Mutating a minibinder against a bacterial DUF4249 family protein

The target is a DUF4249 family protein from bacteria.

Target sequence: MKTLLKNLFFLVILTSFLGLSHSCKNNDPSVIKIYVRSASNQLVGDAQVIIVGDVNSNPTTNPYVDTLISNSSGFAQFNMAPYYDAAEKDQTVAYFDVFVKSDTKIAEGYIRSRKHTTAVESIFLPL

Starting binder: QDSTYEIIDELLEVYLEVAEKGDPKEIYKIVKKAIREIWKLDDEDGPEERRRALREFRRSVRRLQ

Co-folded model of the target and the binder:
């Protein structure tokens, strides 16, 4: 009787564990967050930020563009759901050129994005 | 009016319209060049020069289709 109860208890624990693992889905949002910084490392608001999908990347990124203005905290945050929702299921990584303009100052950068993650990059404006 | 921000929005709309139909690698090169050129014109040139740059981008893209 003790051995049978031990086996049943162990089986219930294993079944519960398998159920928990089976229901794990990654629902984290896909986000690109671009900080705009001056040459002196100060956060810069009201800068125009453009992302352009790098169609020459490996793995390839689909054609895509978006633009935002950096907020008072000095960043632009892109919702990448429209990109990944239109992508093939195996396209879980994408690469973007980043273009930034504040007043007369222009800078460029590059960022790697992964589905269900927040990618973060700082782009520094020139002197 | 024809602010640099509005002209960039028009350029990006044209890119989205044509990227699926044309050669995406060539159009990708042209859009990046157009962003750089239009932003260079921002502070010293009038709206007509920025509008001309957008028209030249549209022509370049359509030649590649």
């Amino acid at each position: 009787m003790k051995t049978l109860l031990k086996n049943l208890f162990f089986l219930v624990i294993l079944t519960s564990f398998l159920g928990l693992s089976h229901s794990c889905k990654n629902n984290d949002p896909s986000v690109i967050k671009i900080y705009v910084r001056s040459a002196s490392n100060q956060l810069v608001g009201d800068a125009q930020v453009i992302i352009v999908g790098d169609v020459n990347s490996n793995p390839t990124t689909n054609p895509y563009v978006d633009t935002l203005i950096s907020n008072s905290s000095g960043f632009a945050q892109f919702n990448m759901a429209p990109y990944y929702d239109a992508a093939e299921k195996d396209q879980t990584v994408a690469y973007f050129d980043v273009f930034v303009k504040s007043d007369t100052k222009i800078a460029e950068g590059y960022i790697r994005s992964r589905k269900h993650t927040t990618a973060v990059e700082s782009i520094f404006l020139p002197l | 009016q024809d602010s640099t921000y509005e002209i960039i929005d028009e350029l990006l709309e044209v890119y989205l319209e044509v990227a699926e139909k044309g050669d995406p690698k060539e159009i990708y090169k042209i859009v990046k060049k157009a962003i750089r050129e239009i932003w260079k014109l921002d502070d010293e040139d009038g709206p007509e020069e920025r509008r001309r740059a957008l028209r030249e981008f549209r022509r370049s893209v359509r030649r590649l289709q």

All structures and outcomes here were computed, with each effect judged by comparing predicted complexes, and nothing was measured.

The first variant changed Y to F at position 5, where the binder's first helix lay against target Q48 and I69. Against the starting design, it roughly tied on predicted affinity. Phenylalanine reached the same residues, suggesting that the hydroxyl added little. Y5 stayed.

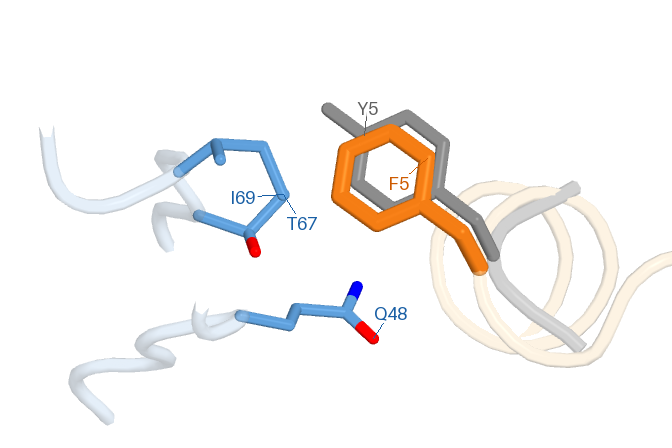
Y to F at position 5 near target Q48, T67 and I69, with the old side chain gray, the new one orange and target residues blue. The close-ups each come from a single predicted structure, whose polar contacts are dashed; the text counts only contacts that most of the models share.

Next came I to L at position 35, in the second helix, where isoleucine touched target I50 and F99. The computed call was worse. Leucine kept only F99, and binder W39 lost its hydrogen bond to target Q48. The two side chains are equally large but branch differently, so shape probably mattered.

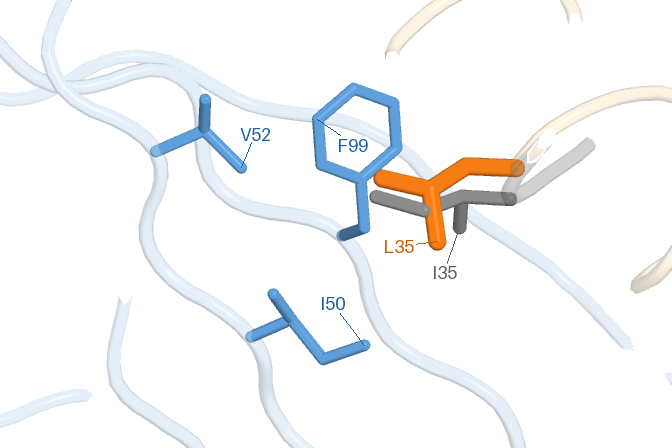
I to L at position 35, with target I50, V52 and F99.

K to N at position 32 replaced a lysine that rested on target F99 and formed a salt bridge with D97. Relative to the starting design, this weakened the modelled interaction. Asparagine still touched F99 and hydrogen-bonded to D97, but a short neutral amide was apparently a poor substitute for a positive charge beside that acid.

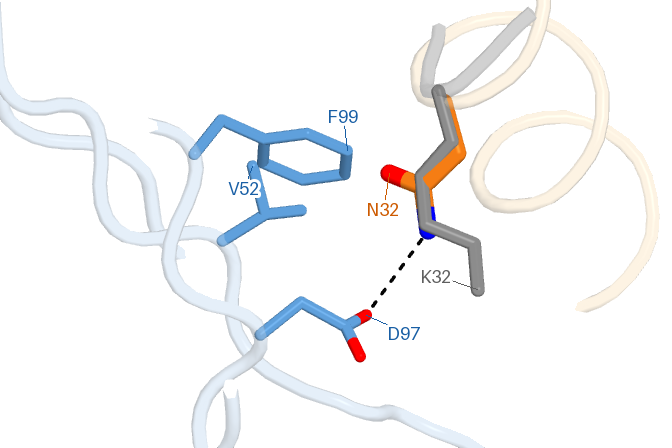
K to N at position 32, with target V52, D97 and F99.

R to L at position 36 removed an arginine that lay on target F99 and made a salt bridge with E108. In silico, affinity improved over the starting design. Leucine touched both residues without the charge pairing. A nonpolar side chain may suit the F99 ring better, and exposed salt bridges often gain little because water competes for both charges. This became the best design so far, and L36 was carried forward.

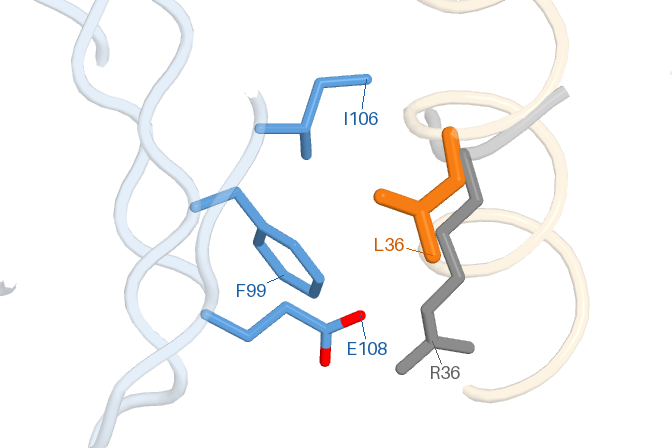
R to L at position 36, with target F99, I106 and E108.

W to L at position 39 altered a residue that hydrogen-bonded to target Q48 and also contacted I50, F99, V100, K101 and I106. The binder's predicted hold became looser. Leucine gained a backbone hydrogen bond to K101 but no longer reached Q48, F99 or V100, and binder D42 lost its salt bridge to K101. Leucine was probably too small for this broad patch, and its side chain cannot hydrogen-bond.

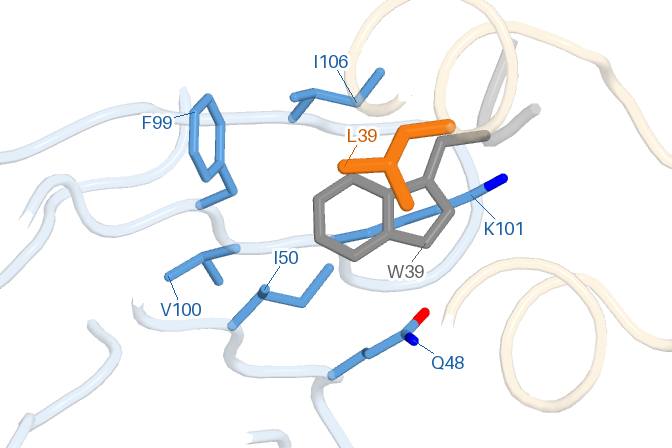
W to L at position 39, with target Q48, I50, F99, V100, K101 and I106.

I to W at position 35 put an indole where isoleucine met target I50 and F99. According to the structural model, binding decreased sharply. The complex could not be placed with confidence, leaving no new contacts to interpret. Plausibly there was no room for so large a ring.

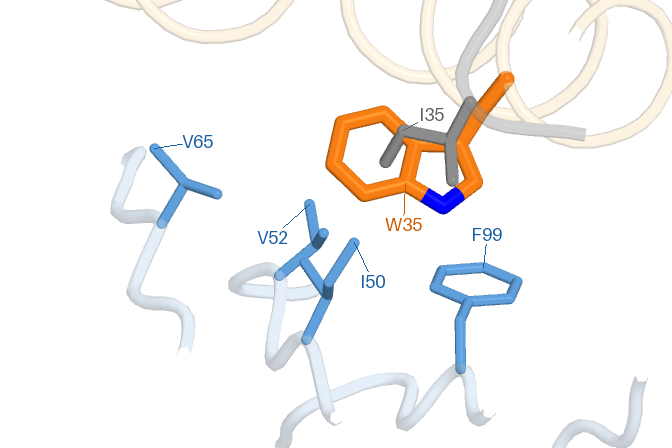
I to W at position 35, with target I50, V52, V65 and F99.

A to G at position 19 deleted a first-helix methyl group that touched target P63. Against the best design so far, the variant lost heavily on predicted affinity. Glycine made no lasting contact, while binder L12 came off target I50 and binder L16 off V65. Glycine also tends to destabilize helices, which may explain why such a small deletion cost so much.

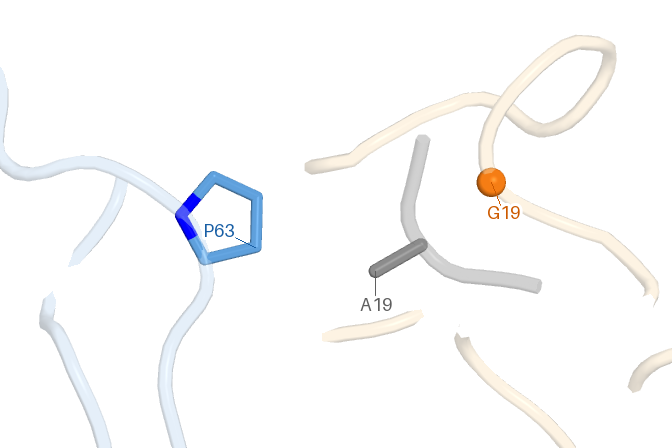
A to G at position 19, with target P63.

L to H at position 12 changed a leucine lying across target I50, V65 and T67. The prediction came out far worse. Histidine touched V65 and hydrogen-bonded to its backbone, but left I50 and T67, and binder L16 again lost V65. A polar ring seemed poorly matched to this largely nonpolar strand surface.

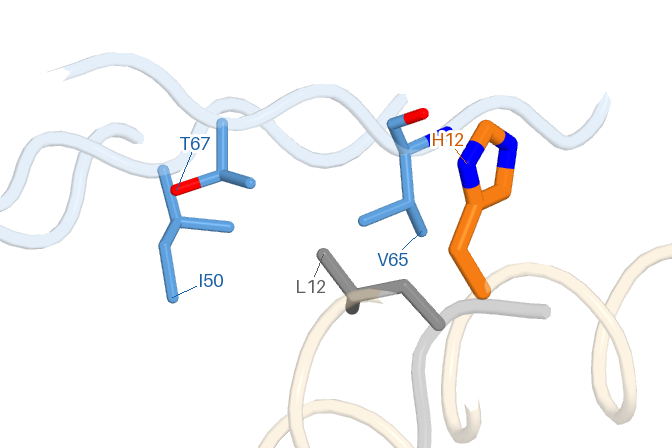
L to H at position 12, with target I50, V65 and T67.

L to Y at position 12 replaced the same leucine over target I50, V65 and T67. Relative to the best design so far, the computed interaction was much weaker. Tyrosine touched target Y64 and V65 and bonded to the V65 backbone, with the same losses as histidine. Together these variants suggested that a flat ring fits badly here, even when it adds a hydrogen bond.

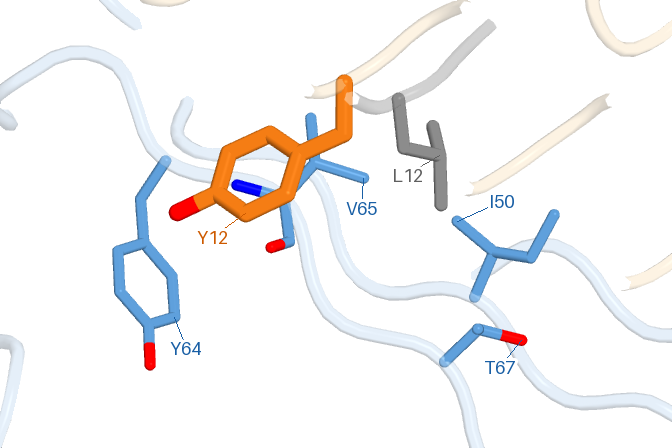
L to Y at position 12, with target I50, Y64, V65 and T67.

D to F at position 43 changed a binder loop residue that touched target T104. In silico, affinity declined relative to the best design so far. Phenylalanine kept T104 and added K101 and I106, so the contacts did not explain the result. The aspartate may have helped shape the loop.

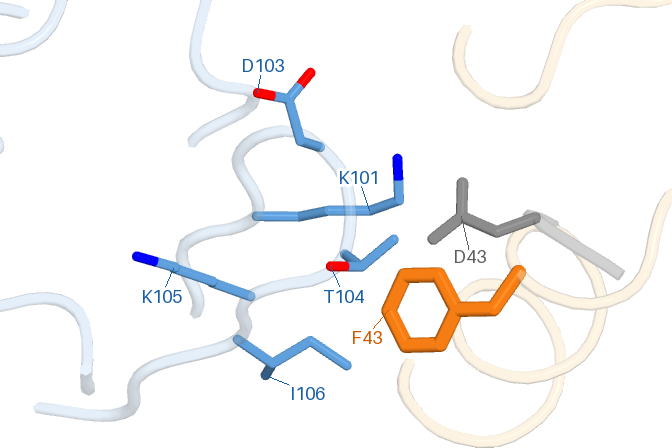
D to F at position 43, with target K101, D103, T104, K105 and I106.

L to E at position 36 put an acid where leucine touched target F99 and E108. The modelled hold on the target was far looser. Glutamate gave up that packing and brought its negative charge close to E108, so repulsion was a likely cause. With the arginine result, this suggested that position 36 prefers nonpolar packing, tolerates a positive charge and rejects a negative one.

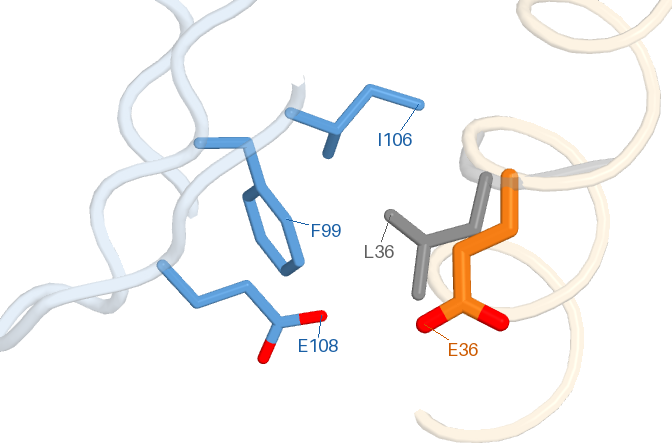
L to E at position 36, with target F99, I106 and E108.

I to L at position 35 was then tried with L36 present, the isoleucine still touching target I50 and F99. The model predicted decreased binding. This time leucine kept both contacts, but binder Y28 lost its hydrogen bond to target D54, and binder L12 and Y15 slipped off T67 and P63 respectively. The different branching may have nudged the whole binder.

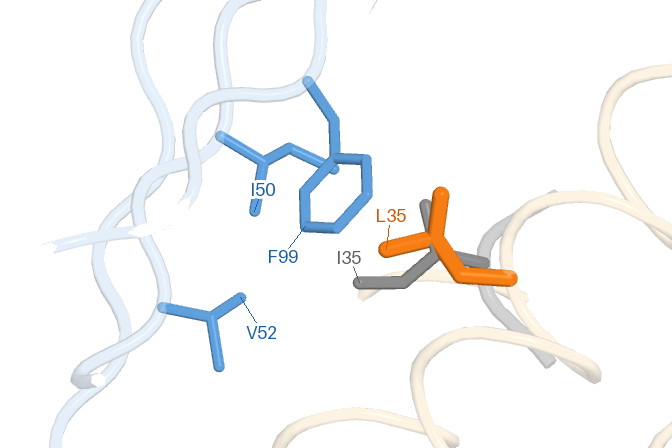
I to L at position 35 in the L36 design, with target I50, V52 and F99.

Y to R at position 28 replaced a second-helix tyrosine that covered target V52, G53, D54 and V55 and hydrogen-bonded to D54 and D97. Against the best design so far, it lost on predicted affinity. Arginine formed salt bridges with both acids but left V52, G53 and V55, and the first helix's contacts shifted. Matching the charges apparently did not make up for the ring's packing.

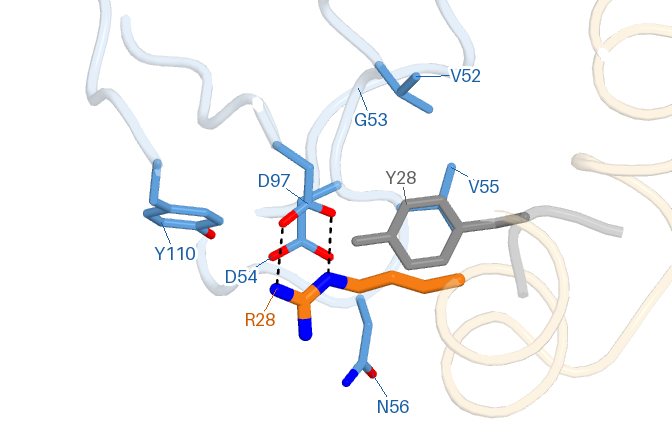
Y to R at position 28, with target V52, G53, D54, V55 and D97.

W to Y at position 39 exchanged the tryptophan that bonded to target Q48 and spanned I50, F99, V100, K101 and I106. The computed call was better. Tyrosine preserved all of this and added a backbone hydrogen bond to K101, although leucine had made that bond too and done worse. Farther away, binder L16 and P24 gained target P63, while binder L12 lost I50 and T67. The smaller ring may have let the binder seat better while still reaching Q48. The design with L36 and Y39 became the best so far and was carried forward.

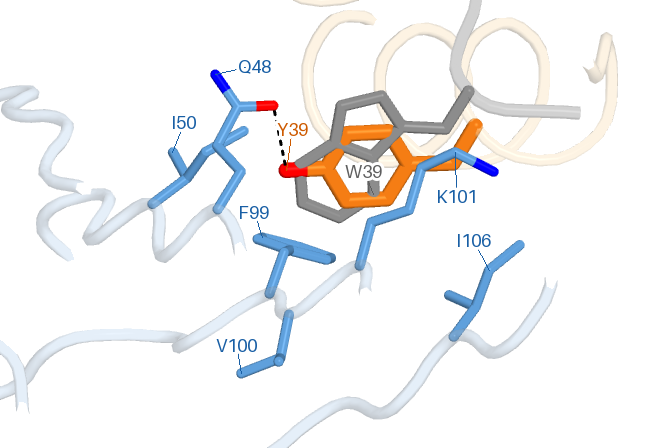
W to Y at position 39, with target Q48, I50, F99, V100, K101 and I106.

Y to Q at position 28 removed the ring that now touched target V52, D54 and V55 and bonded to D54 and D97. Relative to the best design so far, the predicted interaction was far weaker. Glutamine hydrogen-bonded to D97 and the G53 backbone, but lost V52 and the bond to D54. As with arginine, polar contacts seemed unable to stand in for the aromatic ring.

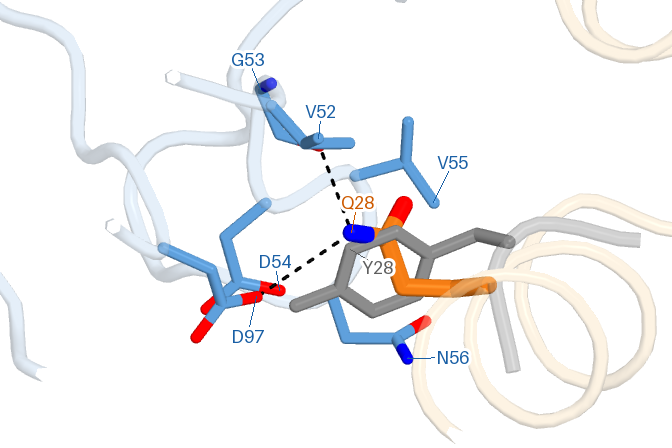
Y to Q at position 28, with target V52, G53, D54, V55 and D97.

I to L at position 35 was repeated with both L36 and Y39 present, where isoleucine still met target I50 and F99. In silico, affinity declined steeply. Leucine kept only F99, binder I8 also lost I50, and binder Y28 again lost its bond to D54. The same result in three backgrounds pointed to a real preference in the model for isoleucine's shape.

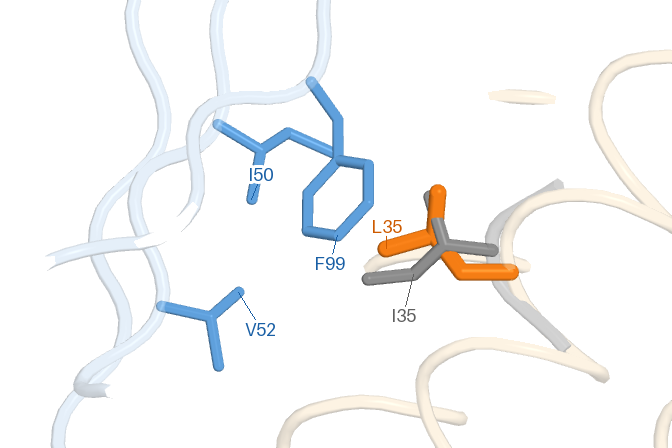
I to L at position 35 in the L36 and Y39 design, with target I50, V52 and F99.

Y to A at position 39 cut back the side chain that bonded to target Q48 and covered I50, F99, V100, K101 and I106. The binder's predicted hold became much looser. Alanine retained only K101, including the backbone hydrogen bond. That bond appeared with leucine, tyrosine and alanine alike, so the ring and its hydroxyl were probably what made tyrosine valuable.

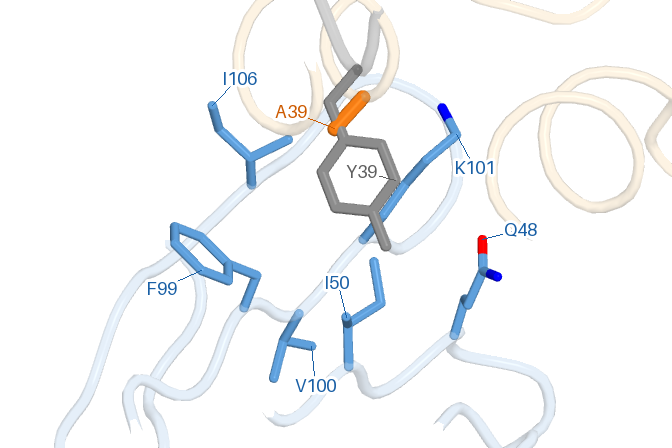
Y to A at position 39, with target Q48, I50, F99, V100, K101 and I106.

The best design overall carried R to L at position 36 and W to Y at position 39. It was predicted to bind far better than the starting design, with a confidently modelled interface.

Final binder: QDSTYEIIDELLEVYLEVAEKGDPKEIYKIVKKAILEIYKLDDEDGPEERRRALREFRRSVRRLQ

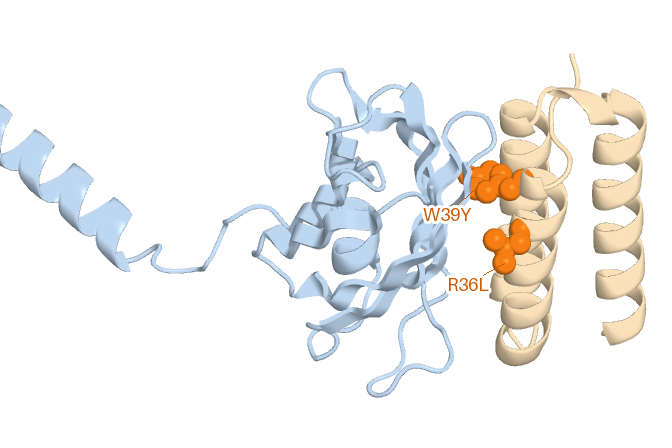
The final complex, with the target pale blue, the binder pale orange and the side chains that differ from the start as orange spheres.

For this target, the predictions favor a second helix that covers the strand surface around I50 and F99, with isoleucine at binder position 35 and leucine at 36. Position 39 wants an aromatic residue that can hydrogen-bond to target Q48, preferably tyrosine. Toward the target's acidic D54 and D97, the predictions favor tyrosine at binder position 28, combining packing with hydrogen bonds, and lysine at 32 for the salt bridge to D97. On the first helix, they favor leucine at 12 against target V65 and alanine at 19 against P63, while position 5 accepts tyrosine or phenylalanine.

The changes to avoid, by the same predictions, are an acid at binder position 36, polar rings at 12, glycine at 19, leucine or tryptophan at 35, phenylalanine at 43, and loss of the ring at 28 or 39. New hydrogen bonds and salt bridges did not compensate when well-fitted packing was given up.